# Fitting a minibinder to Mini-ribonuclease 3

The surface this binder covers is a patch of helices on Mini-ribonuclease 3 from Negativicoccus succinicivorans, where threonines and nonpolar side chains lie among charged ones. The 64-residue minibinder meets it with two helices.

Target sequence: MKFKQYLYLRDEAIERLAQGTTTEEEWDLQTYAFVGDAVYSVFVRTRLAATGIPKTRVLHDLAARLVAAKNQSAVLRTLWDTLTEEERDLCRRARNLSLHAPASATLVEYQQSTAWEALLGYCYRHDQKERLETLLQTAWPIAQEVMRHEIQSQT

Starting binder: NSDDDEDERRGRRRIIYAVMRAIREHHAKGNTAVVRIQAAIAVLLVREGAQDLAPEVAALIRSL

The predicted pose of the binder on its target:
């Protein structure tokens, strides 16, 4: 994206926020993933905070492991066959949007993590509170065990 | 290689036990929707590569 186009869109977004403008149209899948990232992060971080561990450096390290693309990819893969066909279709479309992965993840891991986040963002936008909670609670023991296995294999 | 395969099998079994523990916790809380999904996950994981755990998973599901 050219820098002039960035500035135009940035300023347009700022103006829309000031006016309270909201869209009634379906979000792009990348936008669902953008929101779903925060939804998952809040879920993970509140559970880490509830442990009572008083060192945020430790909490940040564990949060980073739990939300890493490799971890989220394992979560989605494990849950896959329990999803509805509509949910699987959304995930397929979302993972096809990513053409480049960050250095810390394989392309497949990154694509799957984007799909997981898009699913969560979709549930969040459409006020599917019970479904969102079920997905998060179902994922939680898997995410924890993936992290525990990663840590133990590093020793 | 064979070390990576053994590691993957160990990880799968650990996830199955973690899911079984979570099933018991959510069952006690009355979270029926979560229990249903986690039970399906446990069955699928057993079929993928931990068939010796099938009796344990089946016994847990029957007790719900």
């Amino acid at each position: 994206m050219k820098f002039k186009q960035y500035l135009y869109l940035r300023d347009e977004a700022i103006e829309r926020l000031a006016q309270g403008t909201t869209t009634e149209e379906e979000w792009d899948l990348q936008t669902y993933a953008f929101v779903g990232d925060a939804v998952y992060s809040v879920f993970v971080r509140t559970r880490l905070a509830a442990t009572g561990i008083p060192k945020t450096r430790v909490l940040h390290d564990l949060a980073a492991r739990l939300v890493a693309a490799k971890n989220q990819s394992a979560v989605l893969r494990t849950l896959w066959d329990t999803l509805t066909e509509e949910e699987r279709d959304l995930c397929r479309r979302a993972r096809n949007l990513s053409l480049h992965a960050p250095a810390s993840a394989t392309l497949v891991e990154y694509q799957q993590s984007t799909a997981w986040e898009a699913l969560l963002g979709y549930c969040y936008r459409h006020d599917q509170k019970e479904r969102l909670e079920t997905l998060l609670q179902t994922a939680w023991p898997i995410a924890q065990e993936v992290m525990r296995h990663e840590i133990q294999s590093q020793t | 290689n064979s070390d990576d395969d053994e590691d993957e099998r160990r990880g799968r079994r650990r996830i199955i036990y973690a899911v079984m523990r979570a099933i018991r916790e959510h069952h006690a809380k009355g979270n029926t929707a979560v229990v249903r999904i986690q039970a399906a996950i446990a069955v699928l994981l057993v079929r993928e590569g931990a068939q010796d755990l099938a009796p344990e998973v089946a016994a847990l599901i029957r007790s719900l």

Every structure and outcome here is computed, and none comes from an experiment. Each mutant is built on and compared with the working design, the best sequence up to that point.

## Ile37Ala

What happens when isoleucine on binder helix 2 shrinks to alanine?

Result: Predicted binding is stronger, and the edit is kept. Ile37 rests against target Thr82 and Thr138, whereas Ala37 reaches only Thr138. The bulky, branched isoleucine may fit awkwardly between these threonines.

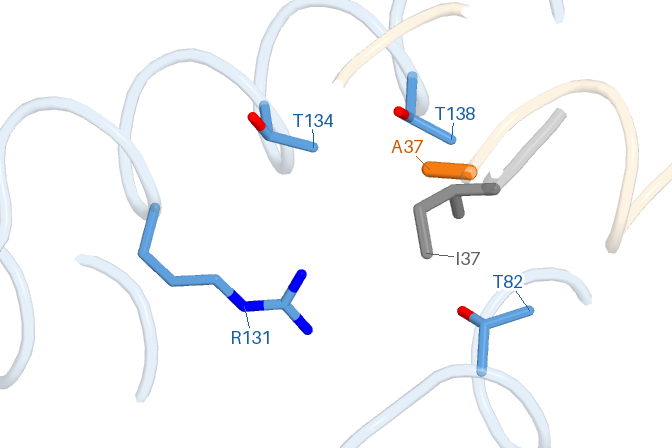
Ile37Ala near target Thr82 and Thr138, with the old side chain gray, the new one orange and target residues blue. Here and below, any dashes link polar atoms that lie close in one sampled model; the text follows the consensus of the predictions, so the two can differ.

## Asp7Gln

How does a neutral amide compare with the acid on helix 1?

Result: The edit is expected to hurt, so Asp7 stays. Aspartate hydrogen-bonds to target His149, while glutamine merely lies against it. A short carboxylate may be the better partner for this histidine.

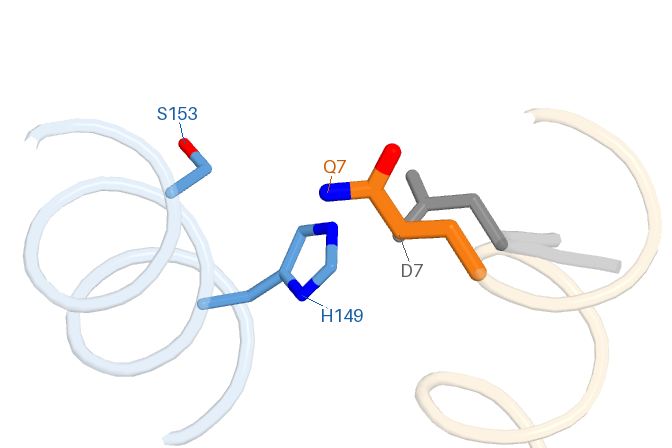
Asp7Gln beside target His149 and Ser153.

## Ala18Gly

What follows from removing a methyl group on helix 1?

Result: Predicted binding is weaker, and Ala18 remains. Alanine touches target Glu145, but the mutant cannot be placed reliably, so its contacts are unknown. Glycine could both give up that contact and loosen the helix.

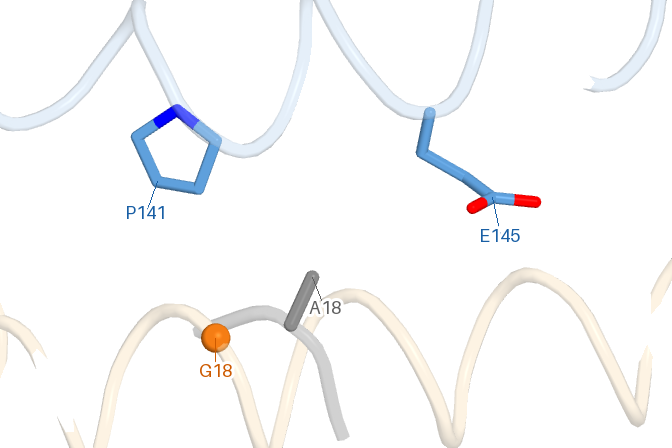
Ala18Gly near target Pro141 and Glu145.

## Glu48Asn

Does it matter if this helix 2 acid becomes a shorter amide?

Result: The edit is predicted to destabilize the complex and is dropped. Glu48 sits near the like-charged target Asp81, and Asn48 finds no lasting partner. Binder Arg14 gains contact with target Glu145 and His149, but the Asp7 hydrogen bond to target His149 and the Ala37 contact with target Thr138 disappear. These losses may outweigh any relief from repulsion.

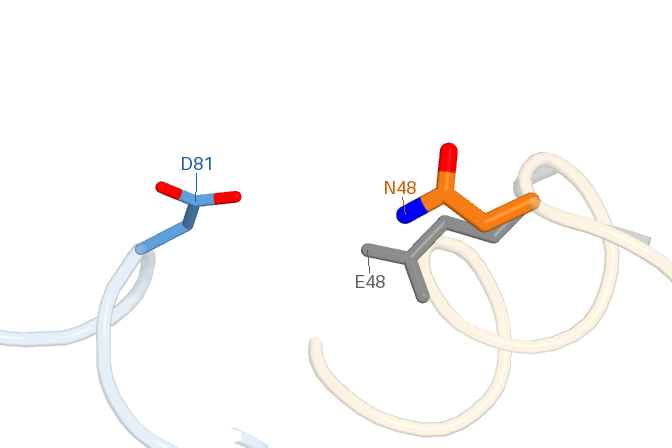
Glu48Asn beside target Asp81.

## Gly11Phe

What does an aromatic ring do in place of glycine on helix 1?

Result: Predicted binding is much stronger, and Phe11 joins the working design. Glycine makes no consistent contact, while phenylalanine settles against target Val146 and His149. The ring probably covers surface previously left open, and replacing glycine may also steady the helix.

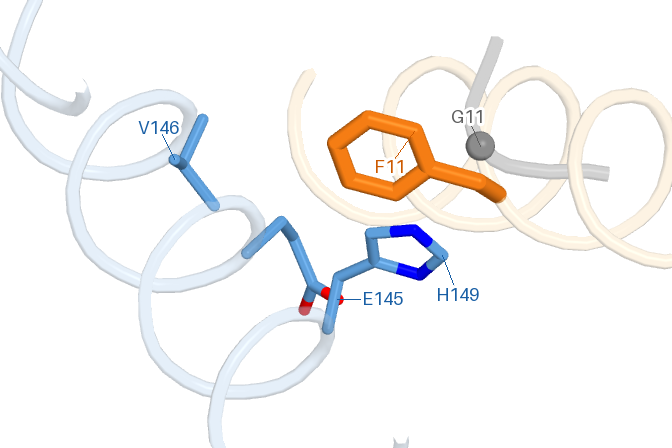
Gly11Phe facing target Glu145, Val146 and His149.

## Ala33Arg

How does a long, positive side chain fare at this helix 2 site?

Result: It is expected to hurt, and Ala33 is retained. Alanine grazes target Thr134. Arginine forms a salt bridge with target Glu130, but binder Ala37 loses contact with target Thr138. The new charge pair may not repay the disturbed packing.

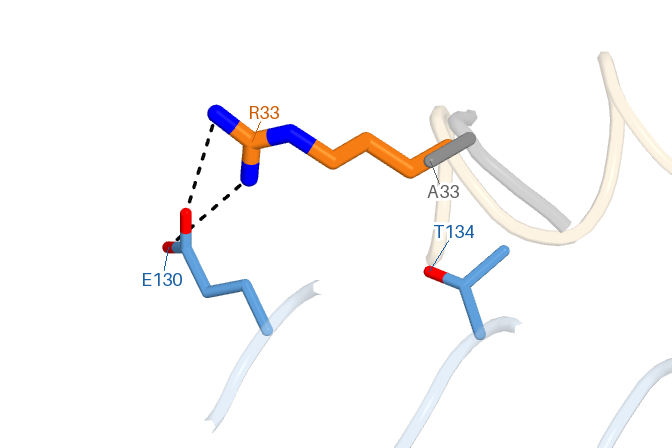
Ala33Arg near target Glu130 and Thr134.

## Arg14Trp + Gln38Trp

What if each helix receives a tryptophan?

Result: Predicted binding is far weaker, and neither edit is kept. Arg14 offers a salt bridge to target Glu145 and a hydrogen bond to target Gln152. Gln38 hydrogen-bonds to the backbone of target Gln137 and touches target Thr138. The mutant has no dependable modelled arrangement. Lost polar bonds or excess bulk could be responsible, and neither edit can be singled out.

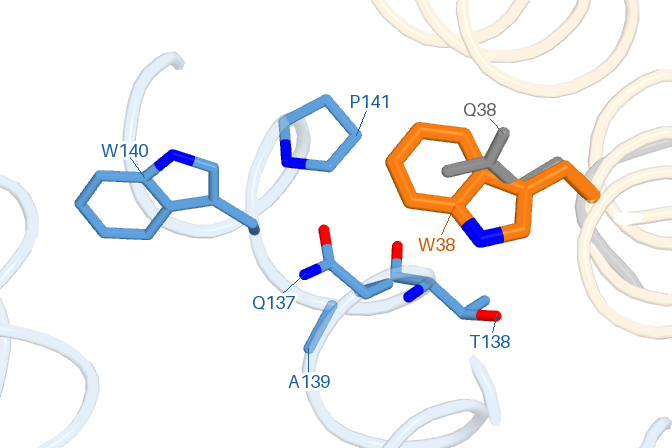
Gln38Trp near target Gln137, Thr138 and Pro141, with the mutant laid onto the earlier design's pose.

## Leu44Arg

What comes of exchanging leucine for arginine on helix 2?

Result: The edit is predicted to stabilize the complex and is carried forward. Leucine presents only hydrocarbon to target Asp81. Arginine forms a salt bridge with that acid and a hydrogen bond to the backbone of target Thr78, a likely better chemical match. Binder Ala37 also gains contact with target Thr82, and binder Gln38 hydrogen-bonds to the backbone of target Thr138.

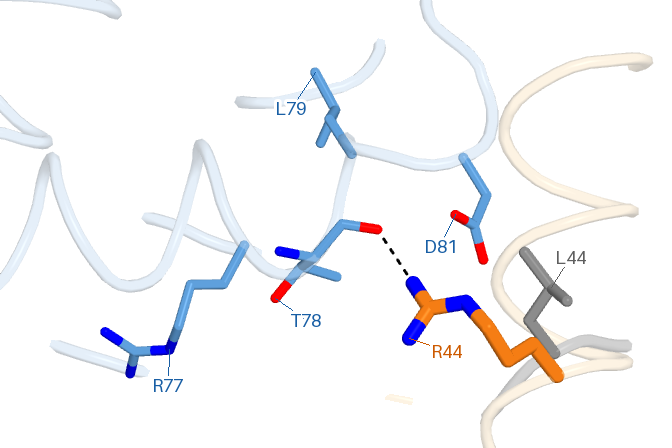
Leu44Arg beside target Thr78 and Asp81.

## Ile15Val

Does trimming one carbon from this helix 1 residue matter?

Result: Predicted binding is essentially unchanged, so Ile15 stays. Both side chains lean on target Glu145, suggesting that isoleucine's extra carbon contributes little.

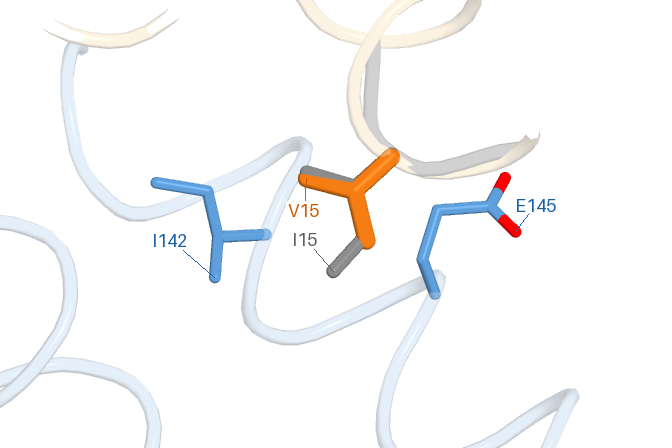
Ile15Val near target Ile142 and Glu145.

## Ile15Leu + Val19Leu

How do leucines on successive turns of helix 1 fare?

Result: The pair is expected to help, and both enter the working design. Leu15 keeps the contact with target Glu145 and adds target Ile142. Val19 only brushes target Ile142, and Leu19 lightly meets both it and target Pro141. Fuller coverage of this nonpolar patch may explain the gain, though neither edit is tested alone.

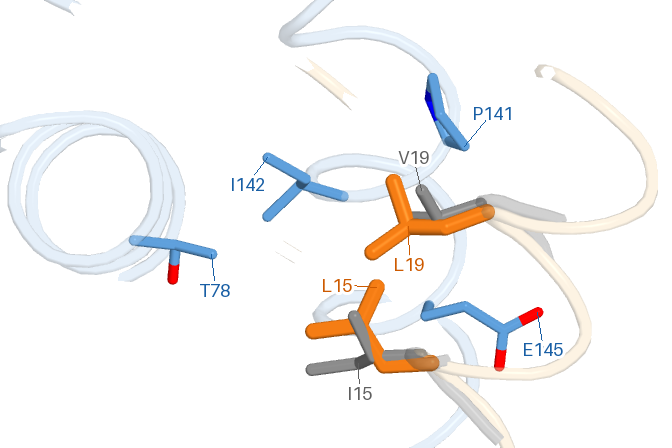
Ile15Leu + Val19Leu facing target Pro141, Ile142 and Glu145.

## Leu19Ile

What if the branch in this helix 1 side chain moves closer to the backbone?

Result: The predicted effect is neutral, and Leu19 remains. Either isomer just skims target Pro141 and Ile142, perhaps too lightly for shape to matter.

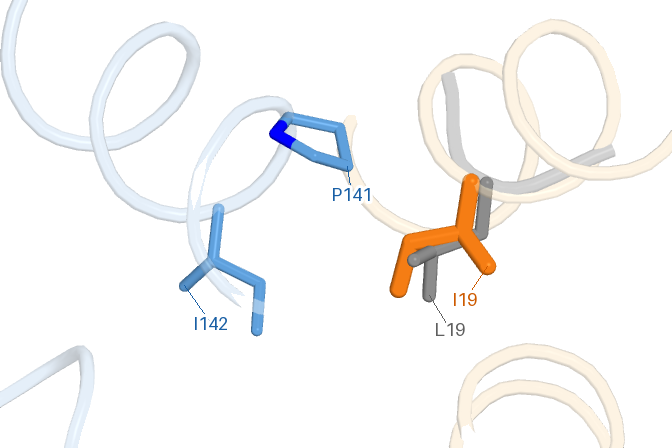
Leu19Ile beside target Pro141 and Ile142.

## Val34Gln

How does a longer, polar residue compare with valine on helix 2?

Result: The edit is predicted to destabilize the complex greatly and is discarded. Both residues contact target Thr134 and Gln137, so the local partners do not explain the drop. Glutamine may be costly to bury without a hydrogen bond, and binder Arg14 now approaches the like-charged target Arg148.

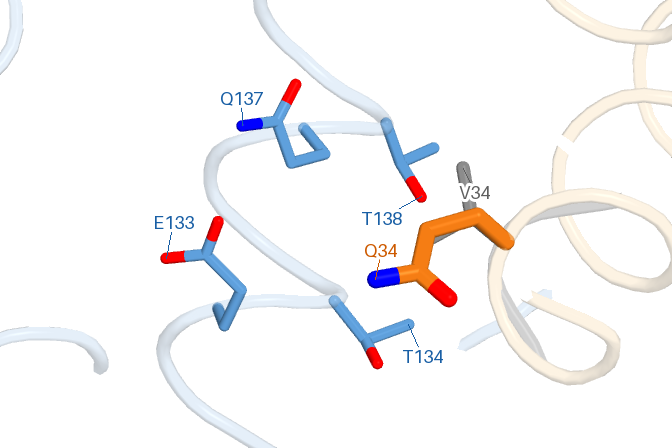
Val34Gln near target Thr134 and Gln137.

## Gln38Leu

What happens when this helix 2 amide gives way to a hydrocarbon?

Result: Predicted binding is about the same, and Gln38 stays. Leucine loses the hydrogen bond to the backbone of target Gln137 but still meets target Thr138, while binder Leu19 sits more firmly on target Pro141. Packing may compensate for the missing bond.

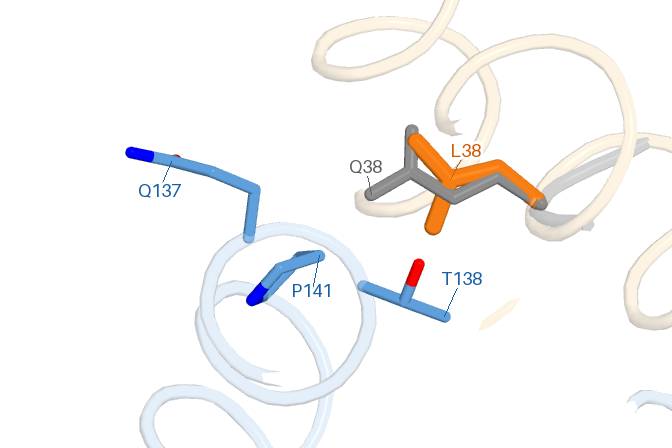
Gln38Leu beside target Gln137, Thr138 and Pro141.

## Ala37Asp

What does a short acid do in place of alanine on helix 2?

Result: It is expected neither to help nor to hurt, so Ala37 is retained. Aspartate keeps contact with target Thr82, loses target Thr138 and forms a salt bridge with target Arg131. Binder Arg36 now also lies near that arginine, so gains and costs may cancel.

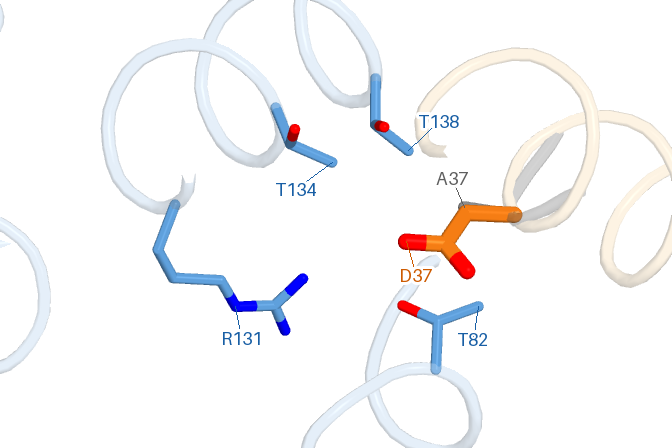
Ala37Asp among target Thr82, Arg131 and Thr138.

## Phe11Trp + Leu15Phe

How does the interface respond to two larger side chains on helix 1?

Result: Predicted binding is weaker, and both edits are dropped. Phe11 lies against target Glu145, Val146 and His149. Trp11 keeps the histidine contact and hydrogen-bonds to the glutamate's backbone, but loses the valine. Phe15 retains leucine's partners and adds target Thr78, while binder Leu19 firms its contact with target Pro141. Losing the valine or crowding the site could explain the outcome, but the edits' effects cannot be separated.

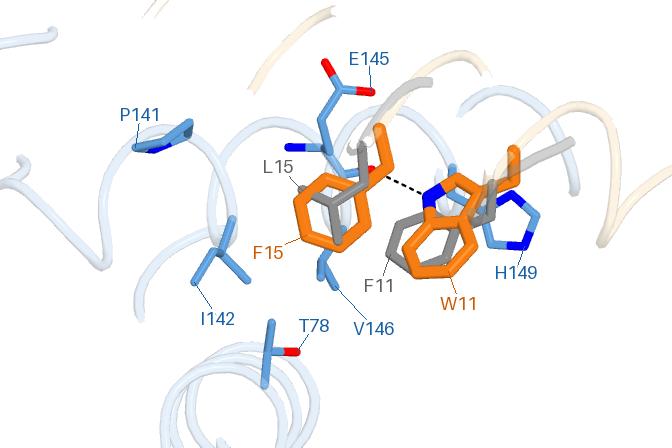
Phe11Trp + Leu15Phe near target Thr78, Glu145, Val146 and His149.

## Phe11Tyr

What does adding a hydroxyl to the helix 1 ring change?

Result: No clear change in binding is predicted, and Phe11 stays. Tyrosine covers the same target residues, Glu145, Val146 and His149, suggesting that the shared ring does the work.

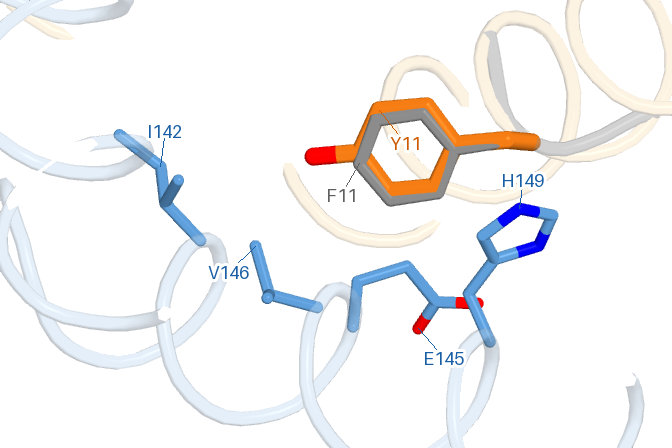
Phe11Tyr facing target Glu145, Val146 and His149.

## Gly11Phe + Ile15Leu + Val19Leu + Ile37Ala + Leu44Arg

These edits together give the best design of the series, with a confidently modelled interface and far stronger predicted binding than the start.

Final binder: NSDDDEDERRFRRRLIYALMRAIREHHAKGNTAVVRAQAAIAVRLVREGAQDLAPEVAALIRSL

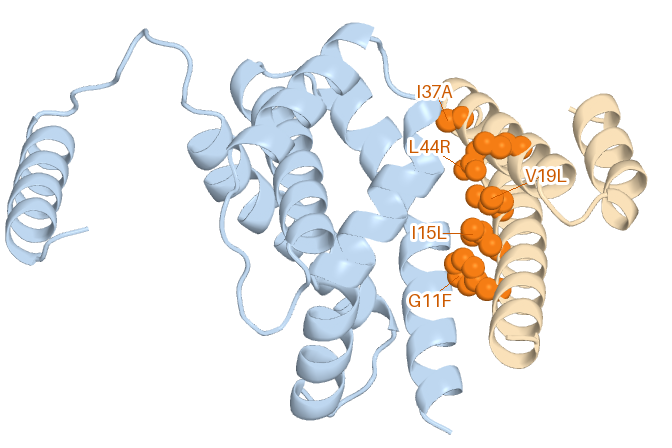
The whole final complex, with the target pale blue, the binder pale orange and side chains that differ from the start as orange spheres.

On binder helix 1, the predictions favor phenylalanine or tyrosine at position 11, against target Val146 and His149. They also favor leucine at 15 paired with leucine or isoleucine at 19, around target Ile142. Aspartate is preferred to glutamine at 7, although in the final model it touches target His149 without a hydrogen bond.

On helix 2, they favor compact, nonpolar Val34 against target Thr134 and Gln137, a short residue at 37, and glutamine or leucine at 38 over target Thr138. Arginine suits position 44, where the final model retains the bond to the backbone of target Thr78 but not the salt bridge. Binder Ile41 contacts target Leu79 and Thr82, but no alternative is tested.

The predictions argue most strongly against glutamine at 34 and paired tryptophans at 14 and 38. They also disfavor glycine at 11 or 18, arginine at 33, asparagine at 48, and Trp11 combined with Phe15. On this surface, a well-fitting shape appears more dependable than an added salt bridge.